Interviewer: What surface of the target does the binder cover?

Designer: The target is a VapC family toxin from a Bacteroidales type II toxin-antitoxin system. The surface combines a short strand with neighbouring helices and loops, mixing hydrophobic side chains with many lysines and arginines. All structures and outcomes here are model predictions, untested by experiment.

Interviewer: The target sequence is: MGRKQHRPHNGTGKATVQIPRVLKRQNVNHIFVDTNVLIGAWSNKKDDRYCLQYLFSLNGKELYISSLSVAQLASVFQKKKTNDEIRDILKELAHRFSILDFTKDDIAVSLKETGADIEDNIQYVISKKKKCYTFVTNNIKDYRVFGDIQVLKPKNIRMIPR

The starting design, an 80-residue minibinder, is: NEEAERKMEEFRNYDPKANPKSPEELKEKMEGAAKLVKDDDEEQDDAYEVMQSVLFKAVDDGVITEEEGQEILDVVRKLL

Modelled complex:
């Protein structure tokens, strides 16, 4: 039983100029979680586990990961967990998160971003498709260069109010 | 270090709606605090998280505009 996406209300869409990056243009209810947090949580890192438990307890928020993160997690755990354990993790991810597609258009857009890490650029670009306001990661410095998202470490996840 | 930590604690306890400040005052206070932060990744990341949270809340409360908040955040980001 999947969580239904939260649809935005009818807003302005008519003849709007492309608006530059600003703090409040994103959807405050959309939260993107980076791969390293998922890996940490299933590697029994206390802060990462608590972070996911906290996020899963929120009402009215939409939780996103990328399909790229799913593939990365499976690859990281291939030599550390059994195939059945990995399948169970992937089922949990598919149940708890809305998984955003990684497409060739995302690659093309990410090549224009000036972030130092190409994977980070790709994750950022994917998160923007749902206008994610909050980006949860252990690599905060890599993502704060974008300037238009709230970047949080797992230990500080409580800054997202219930 | 100690002064920087004191400034960060002030920001953590700051409520923009209850004690509104102009964007110029916020920028000046955040610039001053950011310059005190040690050149250490963890201290810089922690300071950034605190300052961005204050600015996001100040925008959400309507105390400063989105553009004013973004301008201040860009300044802080370059200092940290």
């Amino acid at each position: 039983m999947g969580r239904k996406q939260h649809r935005p209300h009818n807003g302005t869409g008519k003849a709007t100029v492309q608006i530059p990056r600003v703090l409040k243009r994103q959807n405050v209810n959309h939260i993107f979680v980076d791969t390293n947090v998922l890996i940490g949580a299933w590697s029994n890192k206390k802060d990462d586990r608590y972070c996911l438990q906290y996020l899963f307890s929120l009402n009215g928020k939409e939780l996103y990961i990328s399909s790229l993160s799913v593939a990365q997690l499976a690859s990281v755990f291939q030599k550390k967990k059994t195939n059945d354990e990995i399948r169970d993790i992937l089922k949990e991810l598919a149940h708890r998160f809305s998984i955003l597609d990684f497409t060739k258009d995302d690659i093309a857009v990410s090549l224009k971003e000036t972030g130092a890490d190409i994977e980070d650029n790709i994750q950022y670009v994917i998160s923007k498709k749902k206008k994610c306001y909050t980006f949860v990661t252990n690599n905060i410095k890599d993502y704060r260069v974008f300037g238009d998202i709230q970047v949080l470490k797992p230990k500080n996840i409580r800054m997202i109010p219930r | 270090n100690e002064e920087a930590e004191r400034k960060m604690e002030e920001f953590r306890n700051y409520d923009p709606k209850a004690n509104p400040k102009s964007p110029e005052e916020l920028k000046e206070k955040m610039e001053g605090a950011a310059k005190l932060v040690k050149d250490d990744d963890e201290e810089q990341d922690d300071a950034y998280e605190v300052m961005q949270s204050v600015l996001f809340k100040a925008v959400d409360d309507g105390v400063i505009t989105e553009e004013e908040g973004q301008e201040i955040l860009d300044v802080v980001r370059k200092l940290l």

What does Gln70Tyr do in the binder's fourth helix?

Designer: Predicted affinity is essentially unchanged. Neither the starting design nor this variant can be placed reliably on the target, so there are no contacts to compare. Gln70 stays.

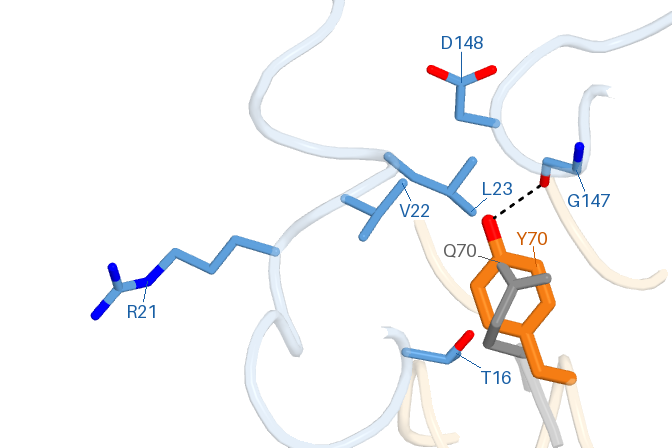
Gln70Tyr, with the old side chain in gray, the new one in orange and target residues, including Arg21, Val22 and Leu23, in blue. Dashes in these pictures mark polar contacts in a single prediction; a bond that most other predictions lack is treated as absent in the text.

Interviewer: And Lys21Leu, in a binder loop?

Designer: Predicted affinity rises sharply, making this the best design so far. The binder now has a well-defined position on the target, yet Leu21 makes no consistent contact with it, so the contacts don't explain the gain. The leucine may act indirectly, by settling the binder's own fold.

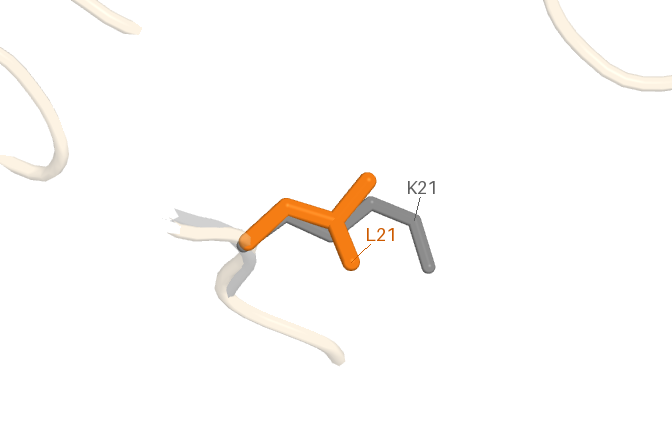
Lys21Leu, with the old binder laid onto the new pose and no target residue near enough to draw.

Interviewer: With Leu21 carried forward, what about Glu49Lys in the third helix?

Designer: The predicted effect is strongly negative. Glu49 lies against the target's Ile140, Leu152, Lys153 and Asn156, hydrogen bonding to Asn156 and the backbone of Lys153. With lysine, the binder's placement becomes uncertain. A lysine side chain cannot accept hydrogen bonds, and its charge probably suits this basic patch poorly.

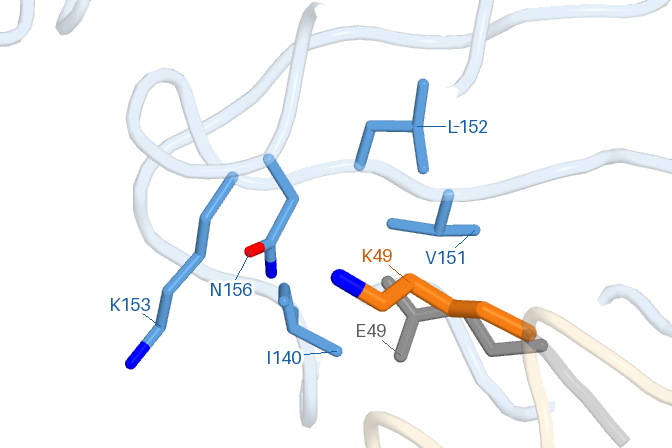
Glu49Lys beside target residues Ile140, Leu152, Lys153 and Asn156.

Interviewer: How does Phe56Tyr fare, in the same helix?

Designer: The modelled interface deteriorates badly. Phe56 nestles among the target's Leu23, Tyr133, Asp148, Ile149 and Gln150, and its backbone hydrogen bonds to Tyr133. The variant has no dependable binding mode. Since tyrosine adds only a hydroxyl, the site may lack room or a polar partner for it.

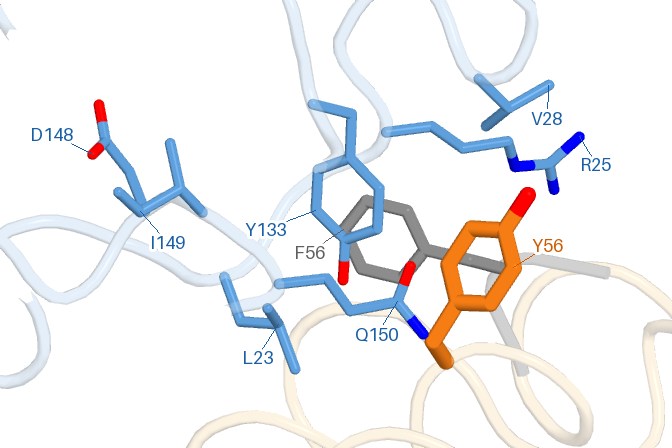
Phe56Tyr among target residues including Leu23, Tyr133 and Ile149.

Interviewer: What happens with Leu79Tyr and Leu80Asp together, at the binder's C-terminus?

Designer: Predicted affinity falls steeply. Leu79 has no lasting target contact and Leu80 only grazes the target's Arg144, yet the variant no longer docks convincingly. The leucines may support the binder's own packing, but their effects can't be separated.

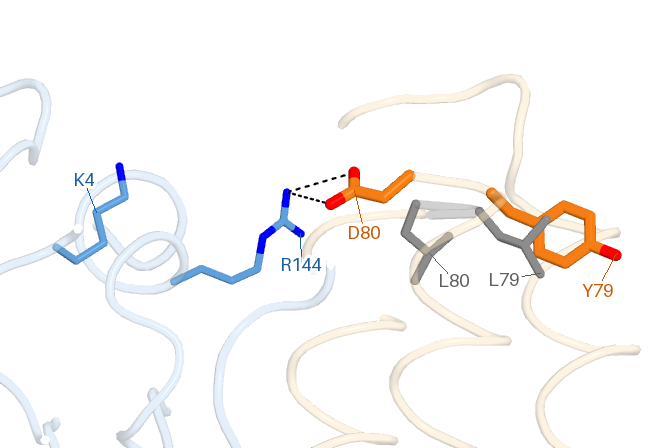
Leu79Tyr and Leu80Asp with target residues Lys4 and Arg144.

Interviewer: And Tyr48Asn in the third helix, paired with Glu66Phe in the fourth?

Designer: Predicted affinity is much lower. Tyr48 rests against the target's Arg144, and Glu66 against its Lys24, whereas the variant has no clear placement. Aromatic rings pair well with arginine, and carboxylates with lysine, so either loss could matter.

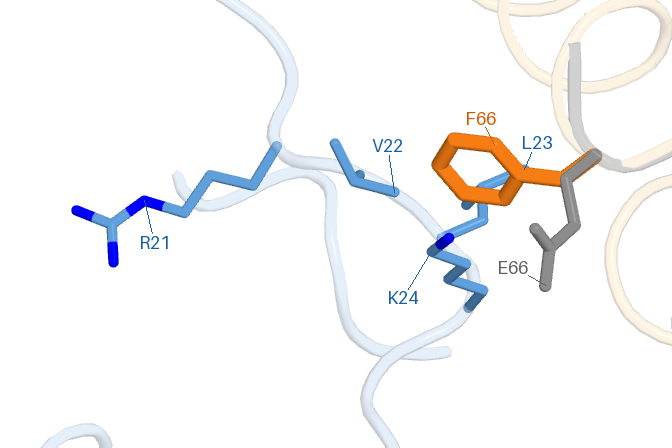
Glu66Phe near target residues Val22 and Lys24, with the variant laid onto the earlier design's pose.

Interviewer: What does Arg77Tyr do in the fourth helix?

Designer: It has a large negative predicted effect. Arg77 hydrogen bonds to the backbone of the target's Arg144, and with tyrosine the complex is poorly defined. The substitution removes a positive charge and puts a rigid ring in place of a flexible chain, either of which might be responsible.

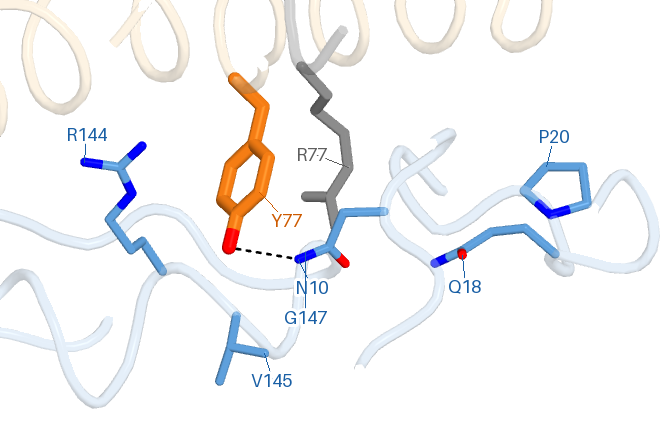
Arg77Tyr with target residues including Pro20, Arg144 and Val145.

Interviewer: And Arg77Trp?

Designer: Predicted affinity falls far below that of the best design so far. The arginine that bonds to the target's Arg144 backbone is gone, and no trustworthy arrangement emerges. Taken with tyrosine, this suggests that bulky aromatics fit poorly here.

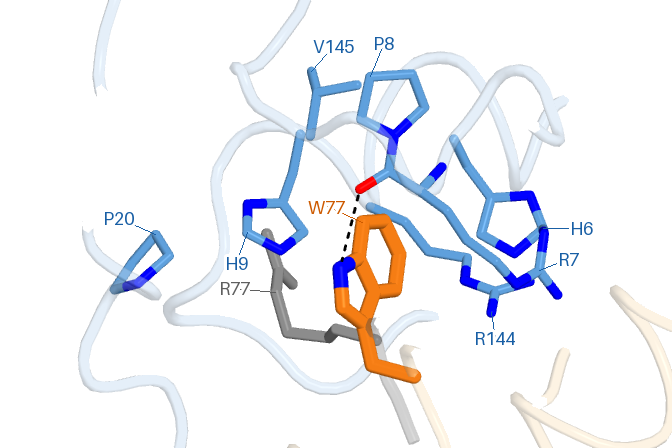
Arg77Trp with target residues including Arg7, Pro20 and Arg144.

Interviewer: What about Phe56Tyr combined with Glu66Arg?

Designer: The modelled interface deteriorates severely. Both the ring beside the target's Leu23 and Tyr133 and the acid beside its Lys24 are altered, and the docking becomes unreliable. Arginine might repel that lysine, but Phe56Tyr is already very damaging alone, so this says little about position 66.

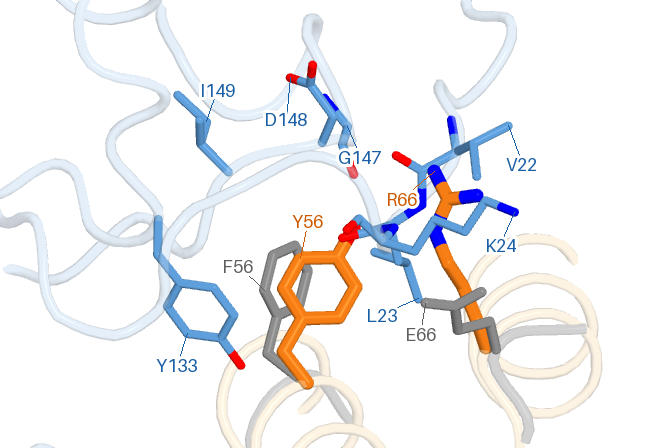
Phe56Tyr and Glu66Arg near target residues Leu23, Lys24 and Tyr133, with the variant laid onto the earlier design's pose.

Interviewer: How about Val59Phe in the third helix, with Arg77Met?

Designer: Predicted affinity is far lower. Val59 has no regular target contact at this stage, while Arg77 has its hydrogen bond to the target backbone. The variant's position is unresolved. Methionine is flexible but uncharged, and phenylalanine may crowd its neighbours, though neither can be singled out.

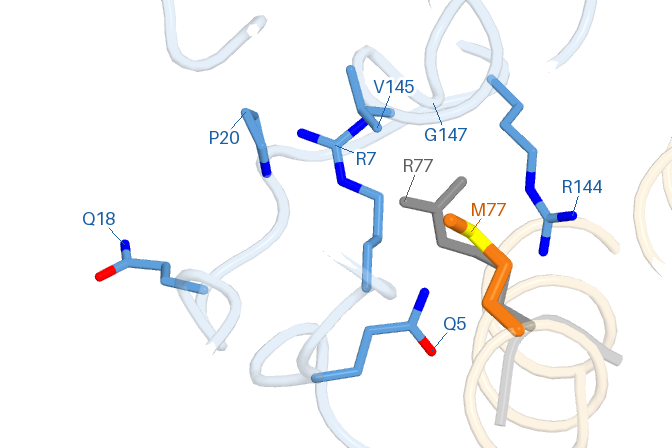
Arg77Met with target residues including Gln18, Pro20 and Arg144.

Interviewer: And Arg77Lys?

Designer: The modelled interface improves, and this becomes the best design so far. Lys77 only brushes the target's Arg144 and Gly147, so the arginine's hydrogen bond appears dispensable. Elsewhere, the binder's Val59 now meets the target's Leu23. Across the variants at 77, a plausible reading is that a flexible, positively charged side chain fits best, with lysine letting the binder seat a little differently.

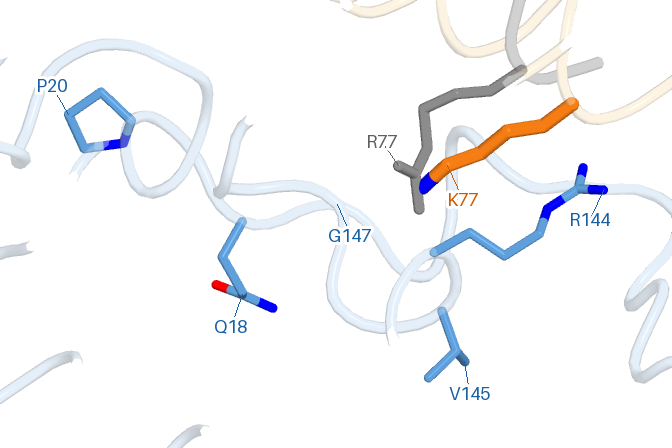
Arg77Lys with target residues including Arg144, Val145 and Gly147.

Interviewer: Keeping Leu21 and Lys77, what follows from Phe11Leu in the first helix and Asp40Ser in a loop?

Designer: The predicted effect is heavily negative. Phe11 makes only glancing contact with the target's Met159, and Asp40 has no stable partner on the target. Such sparse contacts don't explain why the variant loses its defined placement, or which substitution is responsible.

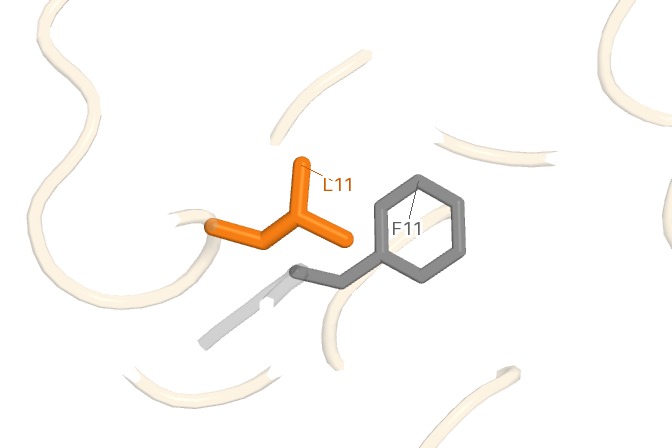
Phe11Leu, with no target residue close enough to be shown.

Interviewer: What about Asp39Glu in that loop, together with Tyr48Arg?

Designer: Predicted affinity falls a long way. Neither residue at 39 engages the target consistently. Tyr48 lies against the target's Arg144, whereas Arg48 touches its Lys14 and sits near the positive charges of both.

The binder also shifts. Its Glu9, Glu42 and Asp46 gain salt bridges to the target's Arg158, Lys153 and Lys155, respectively. Meanwhile, Asp46 loses its bridge to target Lys153, Asp45 its packing with target Lys141, and Glu49 its packing with target Asn156. Repulsion at 48 is a likely cause, though it isn't isolated, and the new salt bridges don't make up the loss.

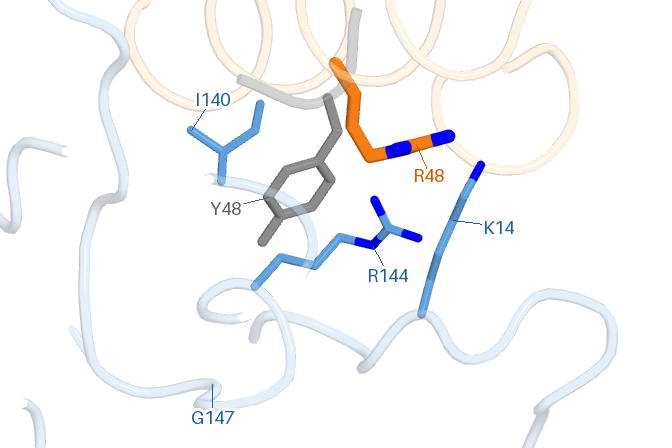
Tyr48Arg with target residues Lys14, Ile140, Arg144 and Gly147.

Interviewer: What do Met51Leu and Ser53Ala do in the third helix?

Designer: Predicted affinity is higher, and both join the best design so far. Neither methionine nor leucine at 51 keeps contact with the target. Ser53 hydrogen bonds to the target's Gln150 and lies against it and Met159. Ala53 keeps both neighbours and bonds to Gln150 through its own backbone. The binder's Gln52 gains contact with target Val151, while Gln70 loses contact with target Val22. Alanine favors helices and leucine may improve internal packing, but the credit belongs to the pair.

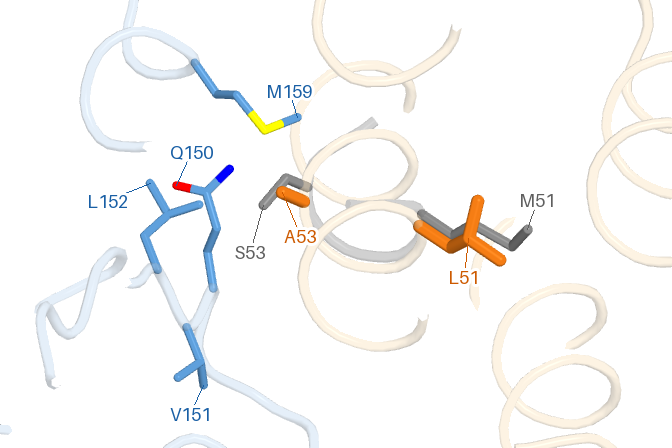
Met51Leu and Ser53Ala with target residues Gln150, Val151, Leu152 and Met159.

Interviewer: On that background, how does Phe56Met fare?

Designer: The modelled interface deteriorates greatly. Without the ring that sits among the target's Leu23, Tyr133 and Ile149, the binder can't be positioned with any certainty. Methionine is hydrophobic and tyrosine aromatic, yet neither serves, which suggests the site needs a flat, wholly nonpolar ring.

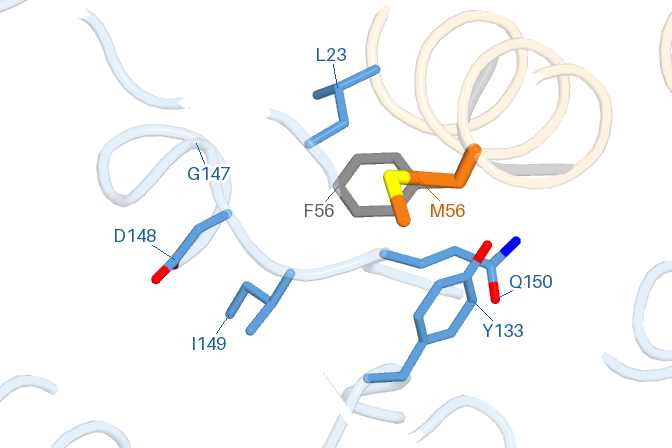
Phe56Met near target residues Leu23, Tyr133 and Ile149, with the variant laid onto the earlier design's pose.

Interviewer: And next door, Leu55Ile?

Designer: Predicted affinity is much lower. Neither side chain has a persistent target contact, but the binder's Gln52 loses its packing against the target's Val151. Isoleucine branches close to the backbone and may disturb the third helix, although that contact change hardly explains so large an effect.

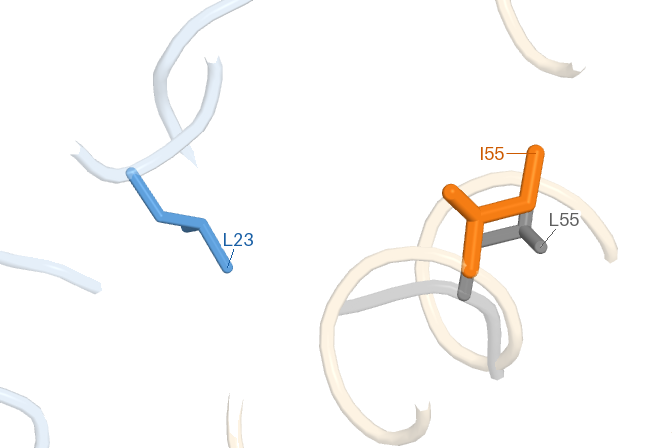
Leu55Ile with target residue Leu23.

Interviewer: What about Asp45Tyr with Val59Trp, both in the third helix?

Designer: The predicted effect is strongly negative. Asp45 sits against the target's Ile140 and Lys141 and forms a salt bridge with its Arg144, while Val59 touches its Leu23. The variant finds no convincing fit. The lost charge, the added bulk at either position, or both could account for that.

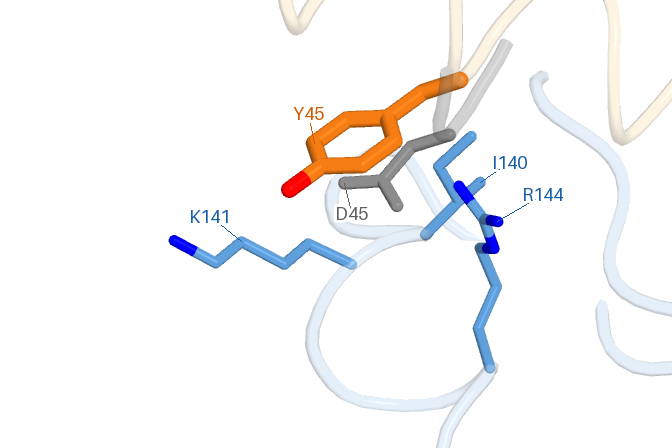
Asp45Tyr with target residues Ile140, Lys141 and Arg144.

Interviewer: Which design is best overall?

Designer: The one carrying Lys21Leu, Met51Leu, Ser53Ala and Arg77Lys. Its predicted affinity is far higher than that of the starting design, and its interface is modelled with confidence.

Its sequence is: NEEAERKMEEFRNYDPKANPLSPEELKEKMEGAAKLVKDDDEEQDDAYEVLQAVLFKAVDDGVITEEEGQEILDVVKKLL

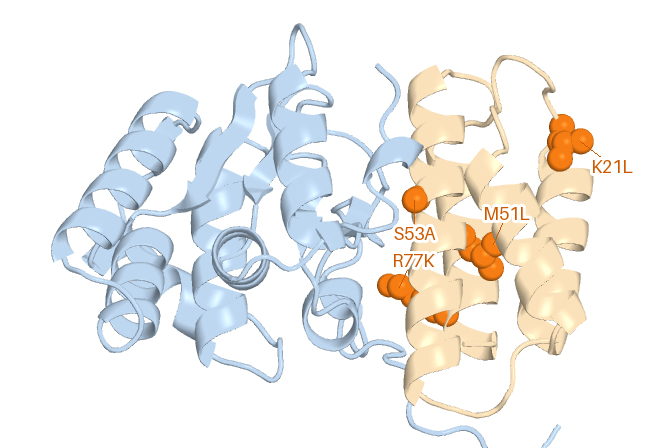
The whole final complex, with the target in pale blue, the binder in pale orange and side chains that differ from the start as orange spheres.

Interviewer: So what does this target want from a binder?

Designer: The predictions favor an interface carried by the binder's third helix. Single substitutions support phenylalanine at 56, against the target's Leu23, Tyr133 and Ile149, and glutamate at 49, hydrogen bonding to its Lys153 backbone and Asn156.

The modelled contacts also point to acids at 41, 45 and 46, facing the target's Arg7, Arg144 and Lys153, respectively, and to tyrosine at 48 against its Arg144. The binder's Gln52 and a small residue at 53 lie along the target strand at Gln150 and Val151, while the binder's Val59, Glu66 and Gln70 cover the target loop from Arg21 to Lys24.

Positions with little or no target contact matter too. The predictions favor leucine at 21 and 55, lysine at 77, and leucine at 51 when paired with alanine at 53. They disfavor aromatics at 77, tyrosine or methionine at 56, and positive charge facing the basic patch, at 49 and probably at 48.